The target is a bacterial PilZ domain-containing protein.

Target sequence: MASESADIDRRGQKRYIMREGTYAFLRPPSNKIGQIIDISMSGLAFCYFSTNGASRDAQGLDLLVEEGLCLENIPYTTVNDFVLPNEQPFSQITMRRRCIKFGPLSVKHKQHLQQLIERYGCEA

Starting nanobody sequence (both chains are numbered sequentially): EVQLVESGGGLVQAGGSLGLSCSASGLVLLILMTGWYRQAPGKQREFVARITNGGSTYYADTVKGRFTISRDNAKNTVYLQMNSLKPEDTAVYYCSSLTYDAETYWGQGTLVTVSS

Backbone model:
Amino acid sequence: MASESADIDRRGQKRYIMREGTYAFLRPPSNKIGQIIDISMSGLAFCYFSTNGASRDAQGLDLLVEEGLCLENIPYTTVNDFVLPNEQPFSQITMRRRCIKFGPLSVKHKQHLQQLIERYGCEA
Amino acid sequence: EVQLVESGGGLVQAGGSLGLSCSASGLVLLILMTGWYRQAPGKQREFVARITNGGSTYYADTVKGRFTISRDNAKNTVYLQMNSLKPEDTAVYYCSSLTYDAETYWGQGTLVTVSS
């Protein structure tokens, strides 16, 4: 899959630019929280900070909003992960962009994901 | 690592005001949100207020309208302005930050005593 998240979907799914305040959490052992940039029913891209290179994959992914947990333990695979320009004063901290594809979603996951997109998404 | 130091606690009469500060140092760019919690003797620690790096604020119902959380990014400092203080606001107030590495850091606490 191509690494750019701006395209209209290649699997028949719309992409939405996400407003600030939505986050992806890579569950332990990765233990990383990143801001969601865009999302579709098939995957998402998020940005995160790291001090030790690309974060390891986790067994699952949580989606969070500022009010709390929105979806938990979504199966996924990483499609791409690369360094972004970092204007930080600390040399140990890098900003990375990760693109992921969801694995099989339960009916509950699909319903909650659709609600998240409706509430926080903007059509690209 | 992140270090948090609270200041501004003290004794104040009911109806009065007091401002608390939480100064952050270390890897402060990793901070996702910072909040205040309080613990009275014999009680559980409870949420007071929180501010995210995007600027959104949240308050416990018991302090809404009386307390204001704010942030000065140039100083890496989060403030809690407490107005219309009541004796039940007496507690040790703790600053806490959650980072993008999903780590939680706590300050040492600062005592606020509200007398009748």
């Amino acid at each position: 899959m191509a690494s750019e998240s701006a395209d209209i979907d290649r699997r028949g799914q719309k992409r939405y630019i996400m407003r600030e305040g939505t986050y992806a959490f890579l569950r332990p052992p990765s233990n990383k929280i990143g801001q969601i940039i865009d999302i579709s029913m098939s995957g998402l891209a998020f940005c995160y900070f790291s001090t030790n290179g690309a974060s390891r994959d986790a067994q699952g992914l949580d989606l969070l909003v500022e009010e709390g947990l929105c979806l938990e333990n979504i199966p996924y695979t990483t499609v791409n992960d690369f360094v972004l320009p970092n204007e930080q004063p600390f040399s140990q901290i890098t900003m990375r962009r990760r693109c992921i594809k969801f694995g099989p979603l339960s009916v509950k996951h699909k319903q909650h994901l659709q609600q998240l997109i409706e509430r926080y998404g903007c059509e690209a | 690592e992140v270090q948090l130091v609270e200041s501004g606690g003290g004794l104040v009469q009911a109806g009065g005001s007091l401002g608390l500060s939480c100064s952050a140092s270390g890897l402060v760019l990793l901070i996702l949100m910072t909040g205040w919690y309080r613990q009275a003797p014999g009680k559980q620690r409870e949420f007071v207020a929180r501010i995210t790096n995007g600027g959104s604020t949240y308050y416990a119902d018991t302090v809404k309208g009386r307390f204001t959380i704010s942030r000065d990014n140039a100083k890496n400092t989060v403030y809690l302005q407490m107005n219309s203080l009541k004796p039940e606001d007496t507690a040790v107030y703790y600053c806490s930050s959650l980072t993008y590495d999903a780590e939680t850091y706590w300050g040492q606490g600062t005592l606020v005593t509200v007398s009748s």

All structures and binding effects described here are computed predictions, and none was measured.

The G26P+T99I variant was predicted to bind the target less avidly than the starting nanobody, which remained the current lead. Proline restricted the CDR1 backbone where glycine had allowed freedom, and isoleucine replaced a polar threonine in CDR3. Neither design had a reliable placement on the target, so contacts could not explain the decline.

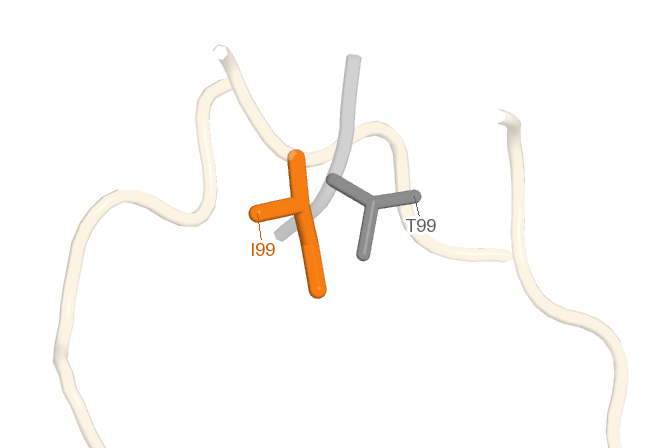
T99I, with no target residue near enough to draw; close-ups show old side chains in gray, new ones in orange and target residues in blue. These views use one predicted model apiece and draw its polar contacts as dashes; the discussion ignores those that don't recur across predictions.

With L30R+Y100P, the binder was expected to grip the target worse. The mutations put a charge in place of a CDR1 leucine and removed both an aromatic ring and a backbone NH from CDR3. The binding mode stayed uncertain, leaving the cause open.

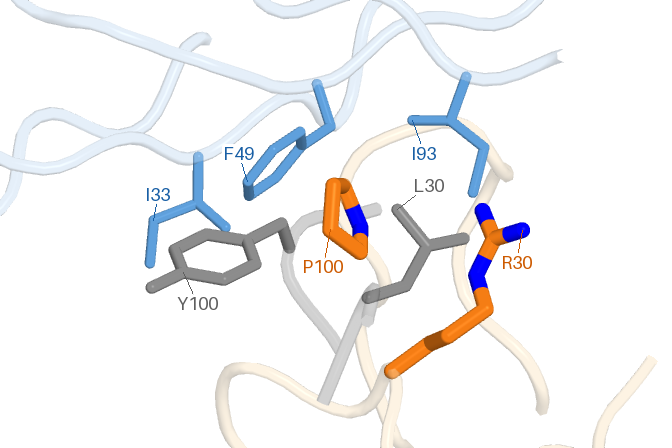
Y100P and L30R with target Ile33, Phe49 and Ile93.

G26W+L32E pushed predicted binding downward. Both mutations lay in CDR1, where a bulky ring replaced glycine and an acid replaced leucine. Burying a carboxylate is generally costly, but there was no dependable model to show whether that mattered here.

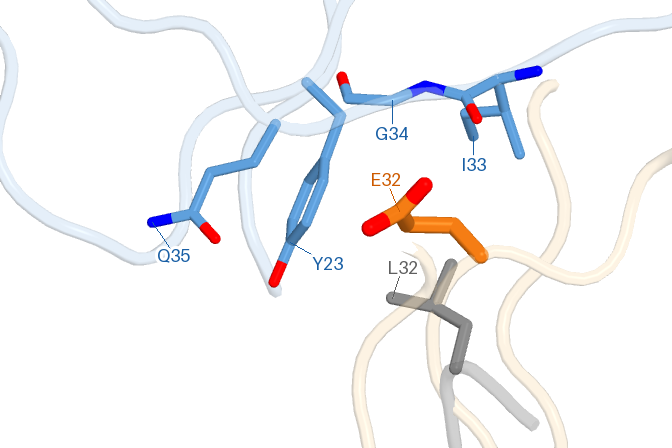
L32E with target Tyr23, Ile33, Gly34 and Gln35.

Modelled binding after Y100D+D101G was tentatively reduced. This variant effectively moved an acid one place along CDR3, giving up the tyrosine ring and adding a flexible glycine. It too lacked a convincing placement, and the starting nanobody stayed the current lead.

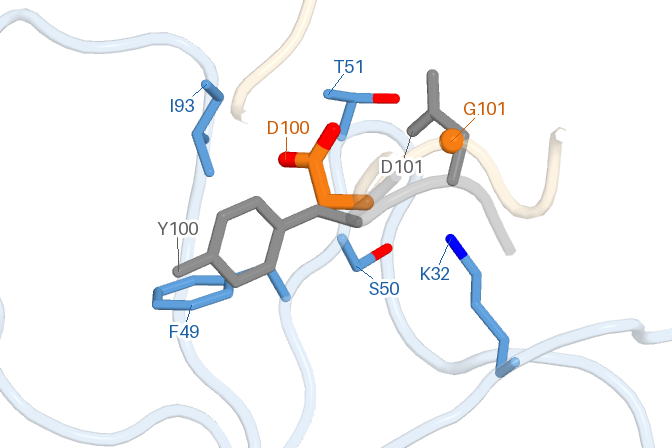
Y100D and D101G with target Lys32, Phe49, Ser50, Thr51 and Ile93, the old binder overlaid on the new pose.

The G54N+D101N variant was predicted to bind more avidly than the current lead, and took its place. A well-defined complex now emerged. In CDR2, Asn54 rested against target Glu20 and hydrogen-bonded to target Glu66. In CDR3, Asn101 formed a hydrogen bond with target Lys32 and a backbone hydrogen bond with target Asn31. A neutral amide can both donate and accept hydrogen bonds, which plausibly suited these differently charged surroundings. Both mutations were carried forward, their separate contributions unknown.

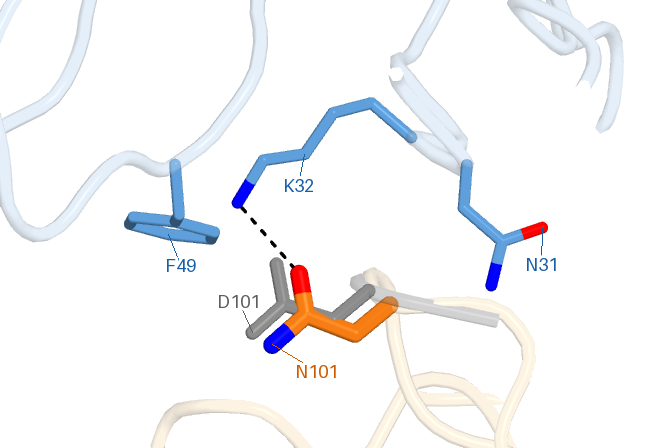
D101N with target Asn31, Lys32 and Phe49.

With L29I+L30Y, the modelled grip on the target was worse. In the current lead's CDR1, Leu29 lay against target Phe90 and Ile93, and Leu30 also touched Ile93. The variant could no longer be placed reliably. The larger, more polar tyrosine may have fitted this hydrophobic patch poorly, although the altered branching at position 29 could also have contributed.

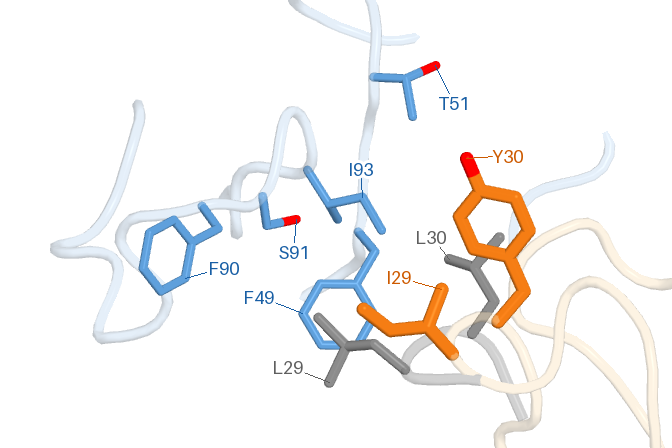
L29I and L30Y with target Phe49, Thr51, Phe90, Ser91 and Ile93.

L27D+S56D drove predicted binding sharply downward. The binder's Leu27, in CDR1, had made no consistent contact, while Ser56, in CDR2, had only grazed target Glu66. With both turned into aspartates, the model lost its clear binding mode. Repulsion between Asp56 and Glu66 was a reasonable suspect, though the charge at position 27 was not tested separately.

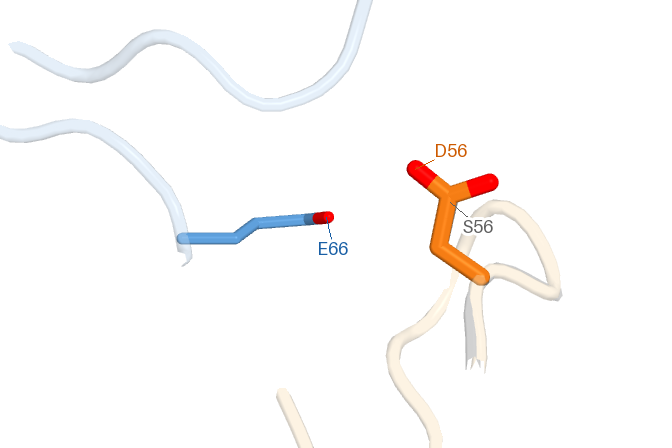
S56D with target Glu66, the variant overlaid on the earlier design's pose.

Computed binding after L32I+Y100A was greatly reduced. The binder's Leu32 had nestled against target Tyr23 and Ile33. Its Tyr100 had covered target Ile33 and Phe49 while forming a hydrogen bond to Ile33, main chain to main chain. No trustworthy complex remained. Alanine could in principle keep that bond, so the loss more likely reflected the missing ring, the β-branched shape at position 32, or both.

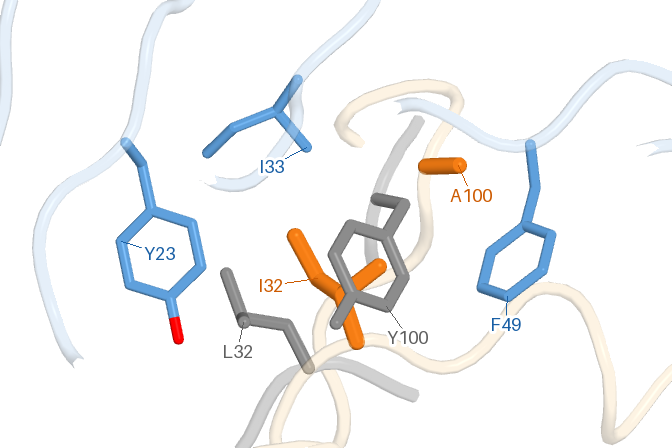
Y100A and L32I with target Tyr23, Ile33 and Phe49.

The S56R+T99N variant was predicted to bind about as well as the current lead, and was not kept. Where Ser56 had just reached target Glu66, Arg56 formed a salt bridge with it, lay against both Glu20 and Glu66, and hydrogen-bonded to the Glu20 backbone. It also came close to the like charge of target Arg19, which, along with the cost of desolvating an arginine, may have offset the gains. In CDR3, Asn99 only brushed target Ile33, as threonine had. A richer set of contacts did not guarantee a better design.

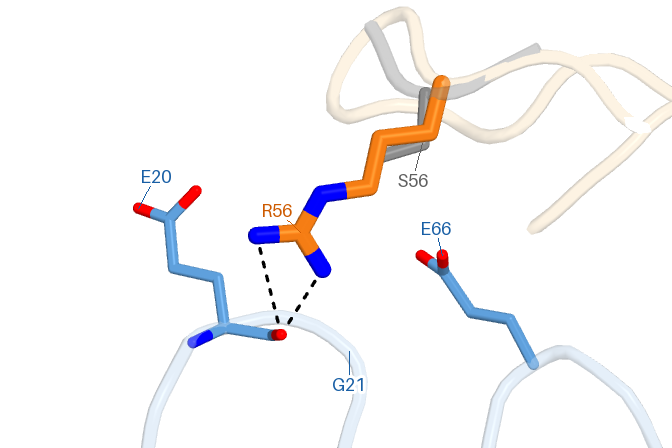
S56R with target Glu20, Gly21 and Glu66.

With M33L+N101D, the binder was expected to hold the target less well. Its Met33, in CDR1, had no lasting contact with the target, whereas Asn101 had hydrogen-bonded to target Asn31 and Lys32. Restoring the original aspartate might have seemed attractive beside a lysine, yet the placement became uncertain again. This was consistent with a preference for the neutral amide, although M33L could have disturbed the binder's own packing.

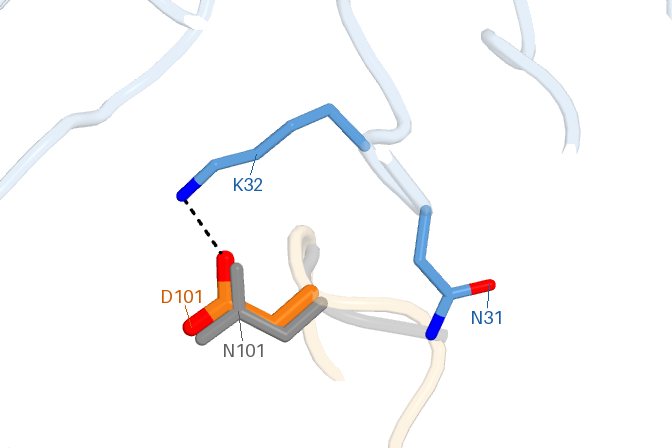
N101D with target Asn31 and Lys32.

L32M+Y100F moved predicted binding upward. Met32 kept leucine's contacts with target Tyr23 and Ile33. Phe100 retained the backbone hydrogen bond to Ile33 and the packing against Ile33 and Phe49, and it also reached Tyr23. Elsewhere, the binder's Asn54 gained a hydrogen bond to target Tyr23, and its Ala102 settled against target Asn31. A flexible, unbranched methionine and a ring without a hydroxyl may together have seated better on these strand residues. Both mutations passed into the new current lead.

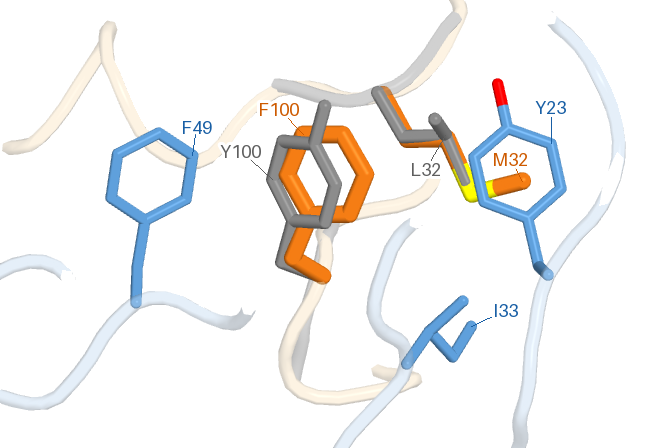
Y100F and L32M with target Tyr23, Ile33 and Phe49.

Modelled binding after L29I+S56N was greatly improved, and this variant became the current lead. Leu29 had by then been touching target Phe49 and Ile93; Ile29 kept Phe49 and exchanged Ile93 for Gln88 and Phe90. The binder's Leu27 also came to rest on Phe90. Asn56 preserved the hydrogen bond that serine had been making to target Glu66 and added packing against it, apparently offering more reach without a charge. Either mutation could have supplied the gain. The result also cast suspicion on the tyrosine in L29I+L30Y, though that variant had a different background.

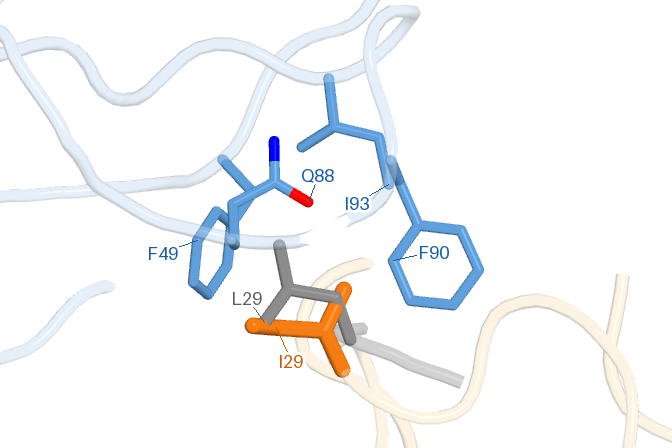
L29I with target Phe49, Gln88, Phe90 and Ile93.

The Y58F+L98I variant was predicted to bind far less avidly than the current lead. Tyr58, in CDR2, had hydrogen-bonded to target Glu66 and lain against Glu66 and Glu67; phenylalanine kept only the packing on Glu66. In CDR3, Ile98 lost leucine's marginal contact with target Ile33. The binder shifted, and the packing of its Leu27 on Phe90 and its Asn56 on Glu66 disappeared. Removing a tyrosine hydroxyl had been compatible with improvement at position 100, but at position 58 that group probably helped anchor the loop.

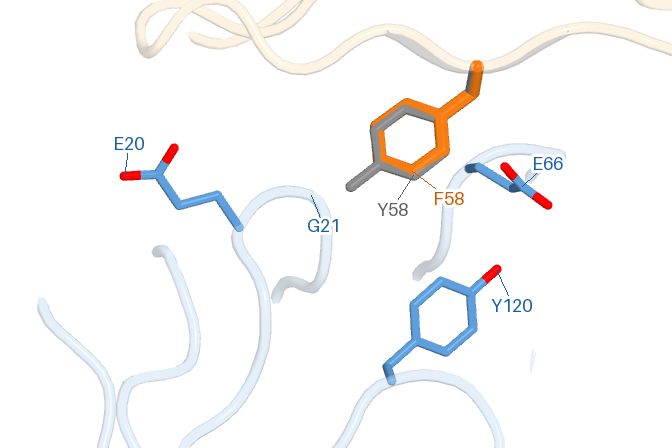
Y58F with target Glu20, Gly21, Glu66 and Tyr120, the old binder overlaid on the new pose.

With I29G+N54R, the computed grip on the target was much worse. Glycine gave up the contacts of Ile29 with target Phe49, Gln88 and Phe90. Arg54 still lay against target Glu20 and formed a salt bridge with it, but lost asparagine's hydrogen bonds to Tyr23 and Glu66. The binder's neighboring residues suffered too: Leu27 left Phe90, Asn53 lost its hydrogen bond to Tyr23, and Asn56 stopped packing against Glu66. The salt bridge evidently could not compensate for disruption in both loops.

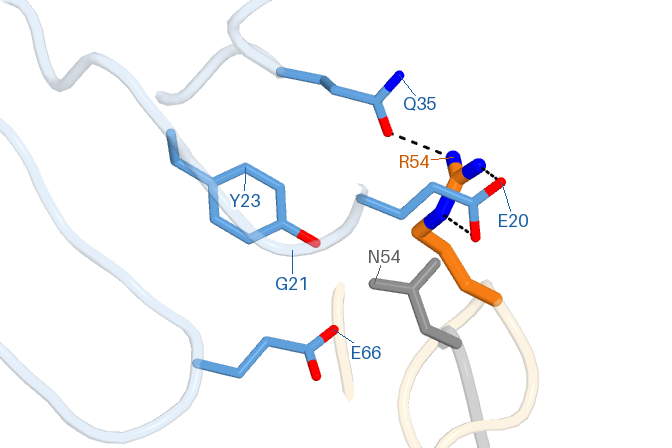
N54R with target Glu20, Gly21, Tyr23, Gln35 and Glu66.

R50H+Y58F sent predicted binding steeply downward. Both CDR2 residues had held target Glu66, Arg50 through a hydrogen bond to its backbone and Tyr58 through hydrogen bonding and packing that extended to Glu67. The variant had no credible placement. Histidine was probably too short to stand in for arginine, and this further decline with Y58F strengthened the case for the hydroxyl without isolating it.

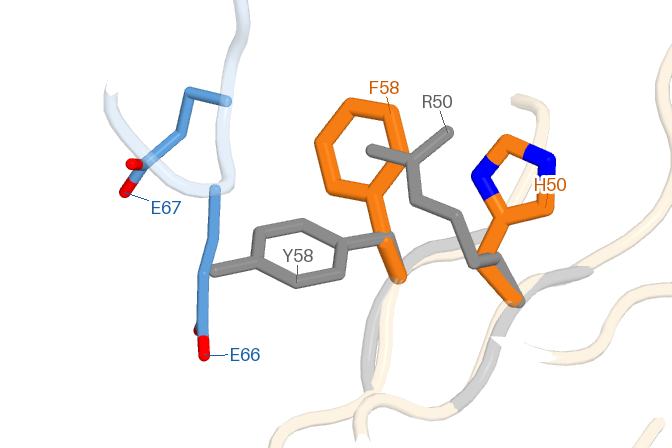
Y58F and R50H with target Glu66 and Glu67, the variant overlaid on the earlier design's pose.

Expected binding after R50A+N54D was greatly reduced. The binder adopted a different orientation, in which Ala50 touched target Phe90 and the arginine's hydrogen bond to the Glu66 backbone was gone. Asp54 kept none of asparagine's contacts with target Glu20, Tyr23 and Glu66. Although similar in shape to asparagine, aspartate lacks its side-chain donor and was probably repelled by the glutamates, while the loss of Arg50 removed a positive charge from the same loop.

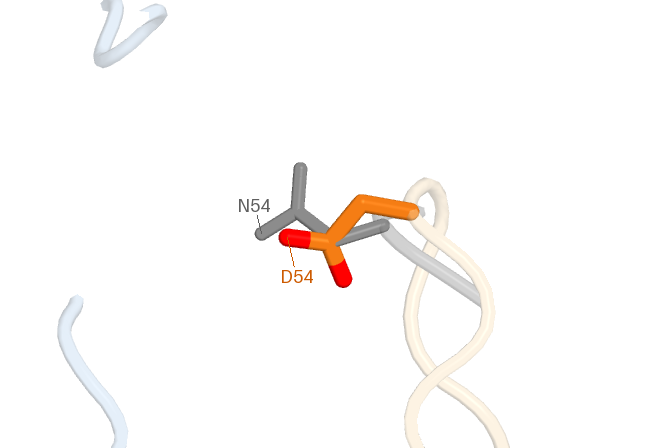
N54D, with the old binder overlaid on the new pose and no target residue near enough to draw.

The N56H+L98W variant was predicted to bind far less avidly than the current lead. Asn56 had hydrogen-bonded to and rested against target Glu66, while Leu98 had only skimmed target Ile33. No dependable complex was obtained. Because a long arginine had been tolerated at position 56, size alone was an unlikely explanation there. Histidine's rigid ring may have been poorly oriented, or tryptophan may have crowded CDR3.

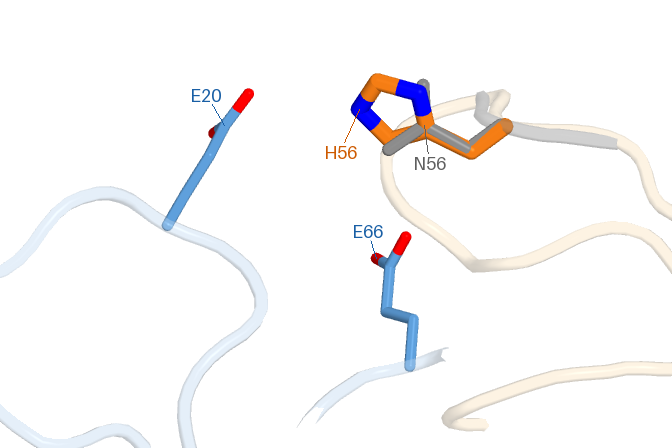
N56H with target Glu20 and Glu66, the variant overlaid on the earlier design's pose.

The best design overall carried L29I+L32M+G54N+S56N+Y100F+D101N. It was predicted to bind far better than the starting nanobody, with a confidently modelled interface.

Final nanobody sequence: EVQLVESGGGLVQAGGSLGLSCSASGLVILIMMTGWYRQAPGKQREFVARITNNGNTYYADTVKGRFTISRDNAKNTVYLQMNSLKPEDTAVYYCSSLTFNAETYWGQGTLVTVSS

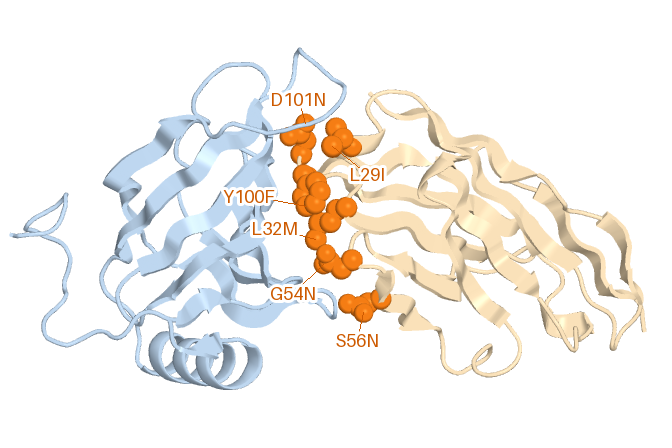
The whole final complex, with the target in pale blue, the binder in pale orange and the side chains that differ from the start as orange spheres.

Taken together, the predictions favored hydrophobic side chains over the target's strands and the nearby loop bearing Phe90 and Ile93. The binder's Leu27, Ile29 and Leu30 shared the patch formed by target Phe49, Gln88, Phe90 and Ile93. Its Met32 and Phe100 met target Tyr23 and Ile33, with Phe100 also touching Phe49 and bonding to the Ile33 backbone. Next to these, the binder's neutral Asn101 hydrogen-bonded to target Lys32, and its small Ala102 lay against target Phe25, Asn31 and Ile33.

On the acidic loops, the predictions favored hydrogen-bond donors, mostly uncharged. The binder's Thr52, Asn54, Asn56 and Tyr58 converged on target Glu66, Arg50 held that residue's backbone, and Asn53 and Asn54 engaged target Tyr23.

The changes to avoid, as far as paired mutations could reveal them, were acids at binder positions 54, 56 and 101, loss of Arg50 or the Tyr58 hydroxyl, removal of hydrophobic bulk at 29 or 100, and larger or charged residues at 30. Variants that gained salt bridges through new arginines brought no predicted benefit. What the models favored was well-fitted hydrophobic packing beside a closely spaced set of hydrogen-bond donors around target Glu66.